# Fitting a nanobody to a cannabis protein, one side chain at a time

Let's begin with a proline. It sits in a loop between an aspartate and an arginine, offering a small nonpolar surface flanked by opposite charges, with two helices nearby. It belongs to our target, an inhibitor I9 domain-containing protein from Cannabis sativa.

Here is the target: MAMADENSSSSSIHIIYTEQPPNNEEPKAYHIGILASVLGSEAAAKEALAYSYTNSASGFSAKLTPQQVALLSKDPRVLQVLPNRKMELHSGKNKAIGMLH

And here is the starting nanobody: QVQLQESGGGLVQPGGSLRLSCAASGSISSIYAVGWYRQAPGKQREPVAISFSDGFTFYAEPVKGRFTISRDNAQNKVYLQMNSLKPEDTAVYYCWLLDRDDGGDSWGQGTQVTVSS

Modelled complex:
Amino acid sequence: MAMADENSSSSSIHIIYTEQPPNNEEPKAYHIGILASVLGSEAAAKEALAYSYTNSASGFSAKLTPQQVALLSKDPRVLQVLPNRKMELHSGKNKAIGMLH
Amino acid sequence: QVQLQESGGGLVQPGGSLRLSCAASGSISSIYAVGWYRQAPGKQREPVAISFSDGFTFYAEPVKGRFTISRDNAQNKVYLQMNSLKPEDTAVYYCWLLDRDDGGDSWGQGTQVTVSS
């Protein structure tokens, strides 16, 4: 069943928090590696990567489809996946969006 | 449907070795990740060693240097070589597979590993 393929244009920016890179691995390379696992290539990961957080918290932001979010949400390297500004609005008005659905 | 079957668990003395095997069957067309979780009595299930389809490998800190995950894609098997076993490694070990296409995961029934004198 490929009925969900119509949502390929529904990708949006998400913030992905990860565990600290192991063994002093270079943080941006670690983030690109996780993103490459999801997107299927390092080239795609480099193009999709919007920002890499390397100081206090480890994480990155990237444009992801809902299917890719589902994968990252179960990835043991990933602590949390949050939508960008859209979720911040939803979190502040959680009830308003929930009533639609 | 993916079905996972573990084998290779058992009782072993501290410092010993075991090799776990997981056979995967069913509709396995696109794997995101496959590997091993474990659950000790009274604790939450935790990831141990995960092989991603792009070749990246995750190991939990307590097992680094002692455990090695490997795959045999021709036979749809994944292995966990466990060396230098410690009593703290005592747990039920579960094979786990995350399907890339639907984002769904599958679990084996678990195999007991007991490290004791």

We number each chain sequentially, without an antibody numbering scheme, so that proline is the target's P76. Every structure here is modelled, and every verdict on binding is a prediction drawn from the modelled interface, not a measurement.

Changes are always made in the binder, and the partners they touch belong to the target. Each trial is compared with the best so far, which we call the working design.

## 1. F58R

We start in CDR2, where F58 only grazes the target's P76 and R77. Once F58R is introduced, the nanobody becomes a tighter binder in the prediction, so we keep it. The arginine rests against P76 and forms a salt bridge with E19, probably helping by reaching a charge that phenylalanine cannot pair with.

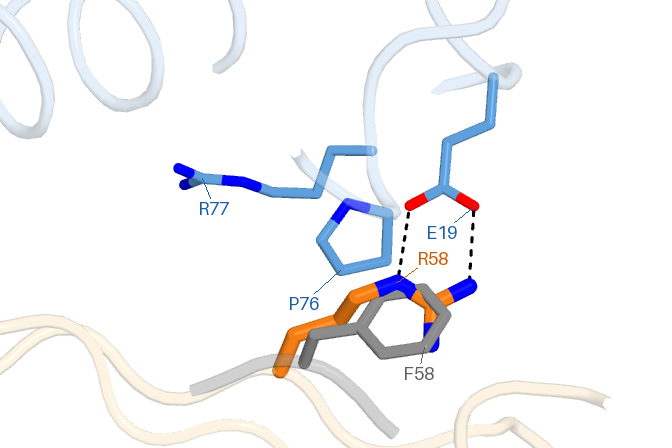
F58R beside the target's E19, P76 and R77, with the old side chain gray, the new one orange and target residues blue. These views use one predicted model apiece and draw its polar contacts as dashes; a bond that most other predictions lack is treated as absent in the text.

## 2. Y32H, R58F, G103F

In CDR1, Y32 lies against S37, V38, L71 and D75, and hydrogen-bonds to D75. R58 pairs with E19, and the backbone of G103, in CDR3, bonds to K74. Relative to the working design, this trio is predicted to bind far worse. No reliable pose emerges, so we cannot divide the blame.

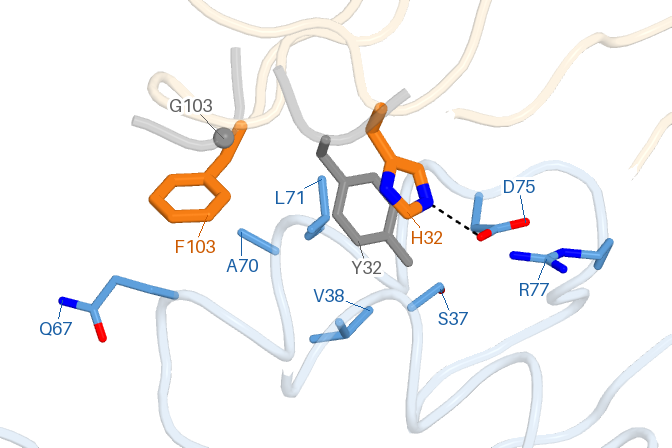
Y32H and G103F near the target's S37, V38, A70, L71 and D75.

## 3. I50Y, F56Y, W96L

In CDR2, I50 touches P76 and F56 leans on R77, while CDR3's W96 brushes K74 and P76. This variant is one to drop, with much weaker predicted binding. Its placement is uncertain, leaving no contacts to explain why.

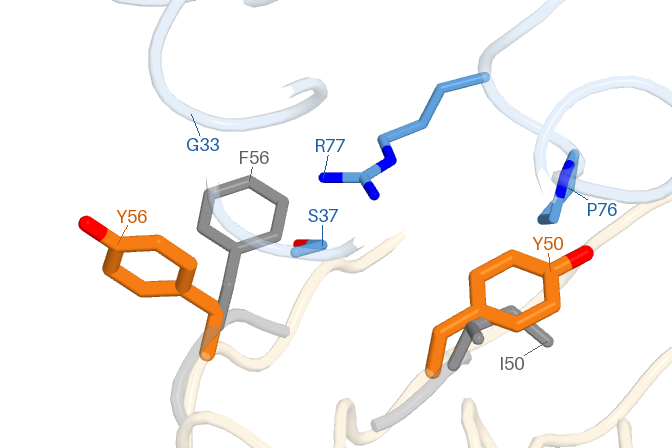
F56Y and I50Y, laid onto the earlier pose, near the target's P76 and R77.

## 4. F56W, G104D, D105W

F56 lies along R77. Over in CDR3, G104 skims K74, and D105 forms a salt bridge with it. For these changes, predicted binding deteriorates sharply. We get no dependable pose, though removing the lysine's charge partner could contribute.

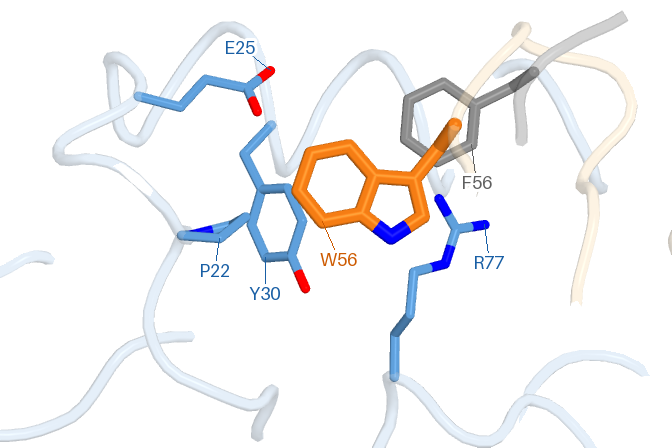
F56W among the target's P22, E25, Y30 and R77.

## 5. R100Y

CDR3's R100 hydrogen-bonds to the backbone of S37 and V38. With R100Y introduced, the nanobody is expected to become a weaker binder. Tyrosine keeps the V38 bond, contacts V38 and L71, and bonds to Q67 through its backbone, but loses S37. Arginine, with several hydrogen-bond donors, may better suit these backbone carbonyls.

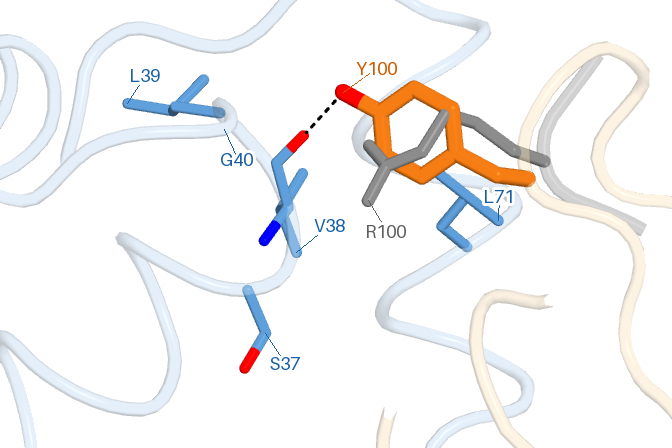
R100Y beside the target's S37, V38 and L71.

## 6. F56Y

We return to F56, the ring against R77. Relative to the working design, F56Y is predicted to bind better, and we carry it forward. The ring stays on R77 while its new hydroxyl bonds to E25, the likely source of the gain. That suggests trial 3 suffered from its other changes, or from the combination.

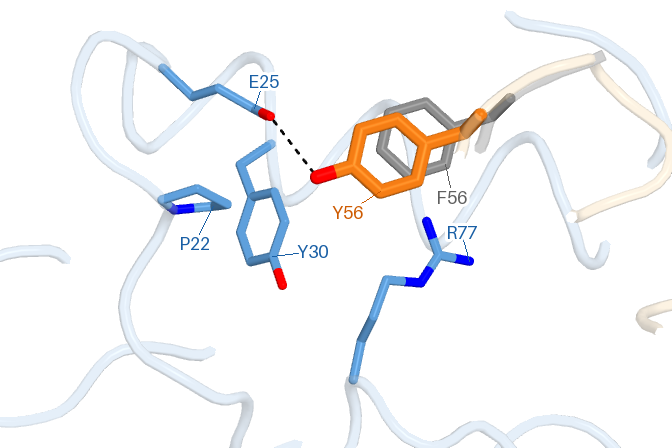
F56Y with the target's P22, E25, Y30 and R77.

## 7. F52P, Y56K, D102N

CDR2's F52 covers D75, P76 and R77, Y56 links E25 and R77, and CDR3's D102 hardly reaches Q67. We drop this variant, which is predicted to bind far worse. The model cannot place it convincingly; losing both rings from the target's loop is a plausible cause.

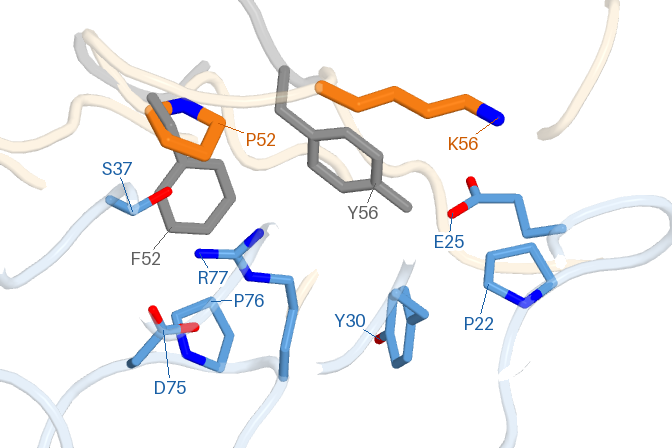
F52P and Y56K, laid onto the earlier pose, near the target's E25, D75, P76 and R77.

## 8. V34M

The binder's V34, in CDR1, has no lasting contact with the target. For V34M, predicted binding remains essentially unchanged, so valine stays. Methionine finds no steady partner either, which probably explains the indifference.

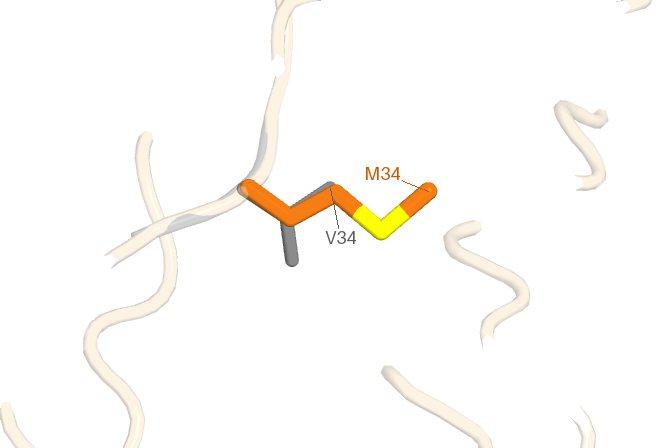
V34M, with no target residue close enough to draw.

## 9. Y32F, Y56T, R58W

These positions supply hydrogen bonds to D75 and E25 and the salt bridge to E19. Once the changes are in, the nanobody is predicted to become a much weaker binder. There is no trustworthy pose, but all three acidic residues stand to lose their original partners, which may be why.

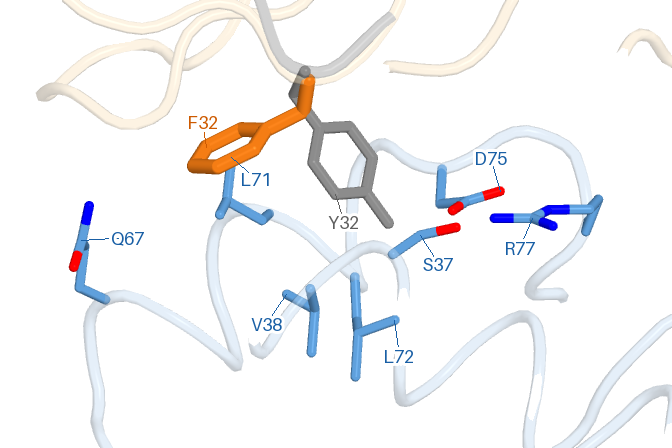
Y32F, laid onto the earlier pose, near the target's S37, V38, L71 and D75.

## 10. Y56P, R100P, D101N

Y56 contacts E25 and R77. R100 bonds to the S37 and V38 backbone, and both it and D101 use their own backbones to reach Q67. Against the working design, this set is expected to bind far worse. No clear pose appears. Proline restricts the backbone and lacks an amide hydrogen, so it could disturb either loop.

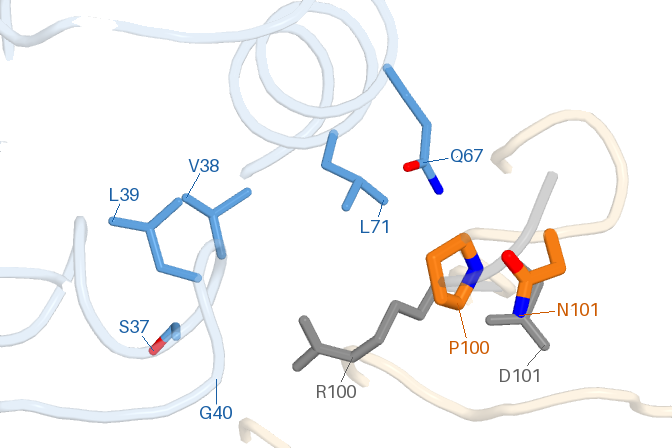
R100P and D101N, laid onto the earlier pose, near the target's S37, V38 and Q67.

## 11. L98W

CDR3's L98 nestles against L71 and K74. The L98W variant is another to drop, with a large predicted loss. Tryptophan keeps both partners and adds D75, and the binder's D54 trades packing on S37 for G33 and a salt bridge with R77. But the binder's P47 and I50 leave P76. The bulkier ring seems to shift the whole interface.

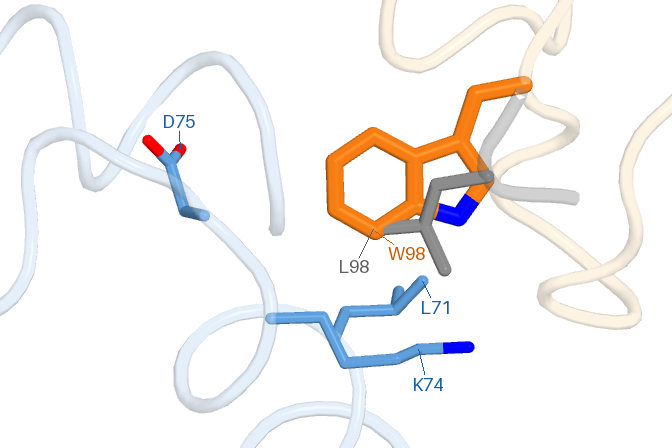
L98W against the target's L71, K74 and D75.

## 12. I50V

Now we shorten I50, which touches P76. For I50V, computed binding stays about level, and we retain isoleucine. Valine still reaches the proline, so the extra carbon appears dispensable.

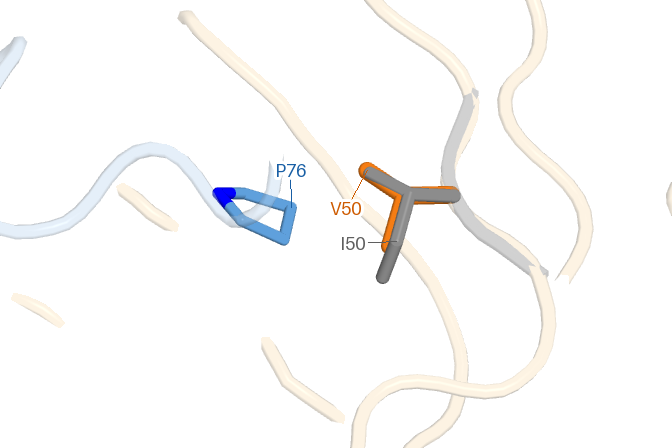
I50V next to the target's P76.

## 13. Y32K, R58W, D99I

Y32 spans both helices and D75, R58 meets E19 and P76, and CDR3's D99 just brushes L71. With these changes, we expect a far weaker binder. The pose is unresolved, and we cannot single out a cause.

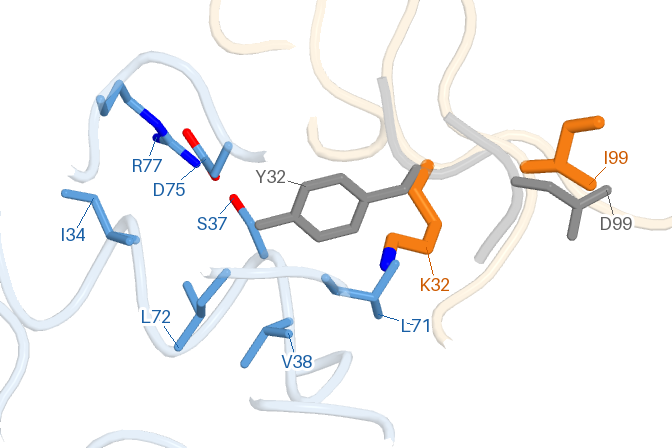
Y32K and D99I, laid onto the earlier pose, near the target's V38, L71 and D75.

## 14. G103F, G104S, D105E

All three positions face K74: G103 with a backbone bond, G104 glancingly, D105 with a salt bridge. Relative to the working design, the combination is computed to bind much worse. F103 keeps its bond and adds contact with Q67, A70 and L71, but S104 has no steady partner and E105 touches K74 without the salt bridge. That loss may matter, as may replacing two flexible glycines.

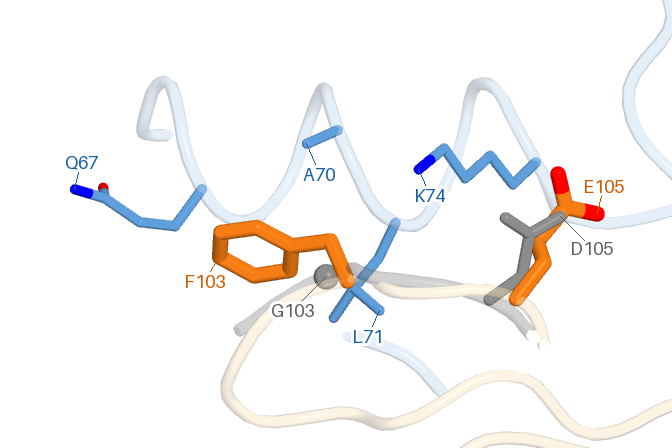
G103F and D105E beside the target's Q67, A70, L71 and K74.

## 15. Y56N

Y56 bonds to E25 and lies against R77. The Y56N variant goes, since its predicted binding is far poorer. Asparagine loses both partners and merely grazes G33 and S37, while R58's packing on P76 and D105's on K74 disappear. Polarity alone seems insufficient without the ring's reach and surface.

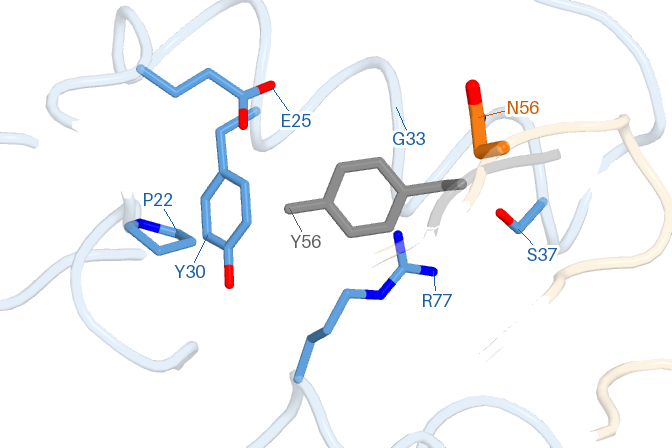
Y56N with the target's E25, G33, S37 and R77.

## 16. Y32W

Here we change only Y32, which contacts S37, V38 and L71 and bonds to D75. For Y32W, predicted binding deteriorates steeply. With no credible pose, we can only suspect that tryptophan is too broad, or cannot reproduce the hydroxyl's bond.

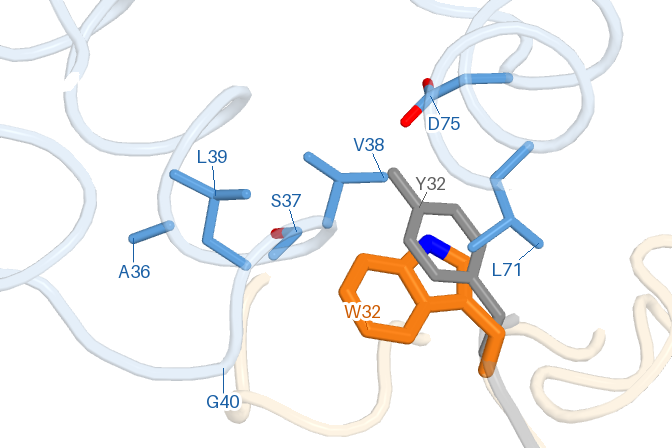
Y32W, laid onto the earlier pose, near the target's S37, V38, L71 and D75.

## 17. L98I

Next we swap L98, against L71 and K74, for its isomer. Once L98I is introduced, the nanobody becomes a far weaker binder in the prediction. Isoleucine keeps K74 but loses L71; P47 and R58 slip off P76, and G103 loses its bond to K74. Taken with tryptophan, this suggests that shape matters here as well as size.

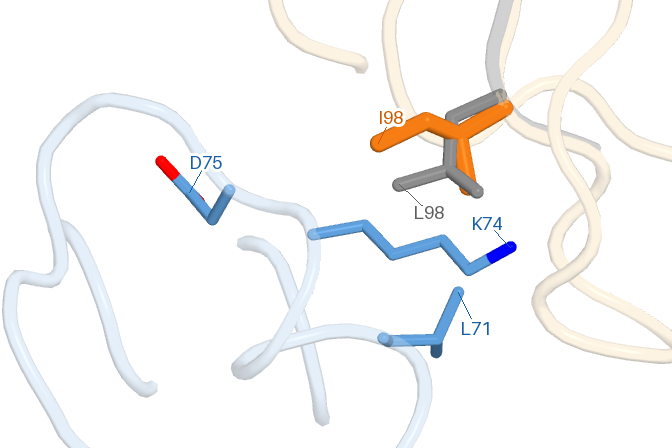
L98I beside the target's L71, K74 and D75.

## 18. Y32V

Consider a smaller replacement for Y32, the ring spanning S37, V38, L71 and D75. Relative to the working design, Y32V is expected to bind far worse. It yields no convincing pose. Neither valine nor the larger tryptophan substitutes, so tyrosine's particular shape and hydroxyl may both count.

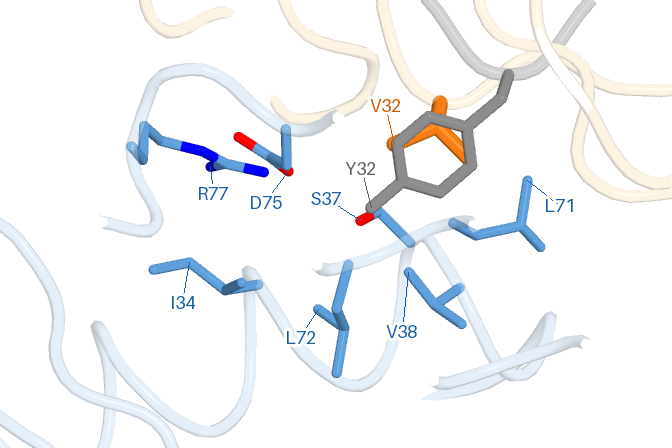
Y32V near the target's S37, V38, L71 and D75.

## 19. F52Y, D101Q, G103A

F52 covers D75, P76 and R77, while the backbones of D101 and G103 bond to Q67 and K74, respectively. This variant is a keeper, predicted to bind better. Y52 gives up P76 but both touches and hydrogen-bonds to D75 and R77. A103 retains the K74 bond and adds contact with A70 and L71, whereas Q101 only skims Q67. The hydroxyl and the methyl are both plausible contributors, but neither is tested alone.

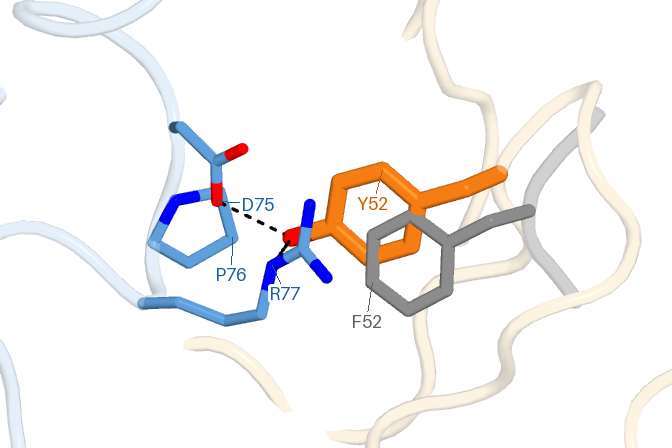
F52Y against the target's D75, P76 and R77.

## What this target wants

The best design overall carries F52Y, F56Y, F58R, D101Q and G103A. Its modelled interface is confident, and it is predicted to bind far better than the start.

Here is its sequence: QVQLQESGGGLVQPGGSLRLSCAASGSISSIYAVGWYRQAPGKQREPVAISYSDGYTRYAEPVKGRFTISRDNAQNKVYLQMNSLKPEDTAVYYCWLLDRQDAGDSWGQGTQVTVSS

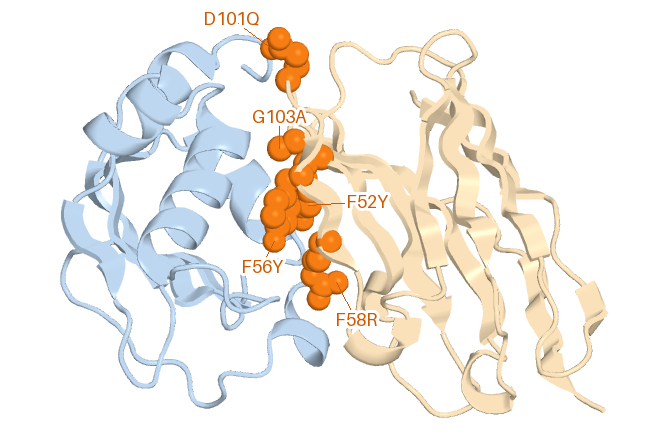
The final complex, with the target pale blue, the binder pale orange and changed side chains as orange spheres.

Along the target's loops, the predictions favor side chains that combine packing with a polar partner: tyrosine at binder position 56 for E25 and R77, and arginine at 58 for E19. Tyrosine at 52, meeting D75 and R77, fits that pattern. P76 is cradled by the binder's P47, I50, R58 and W96, with valine also tolerated at 50.

Across the helices, they favor tyrosine at 32, leucine at 98 against L71 and K74, and arginine at 100 for the S37 and V38 backbone. The best design also has a small alanine at 103 and retains D105's salt bridge to K74.

They argue against resizing Y32, reshaping L98, shortening Y56 or changing several anchoring residues to unlike ones at once. Added contacts are no guarantee: in these models, a new side chain tends to help when the surrounding fit survives.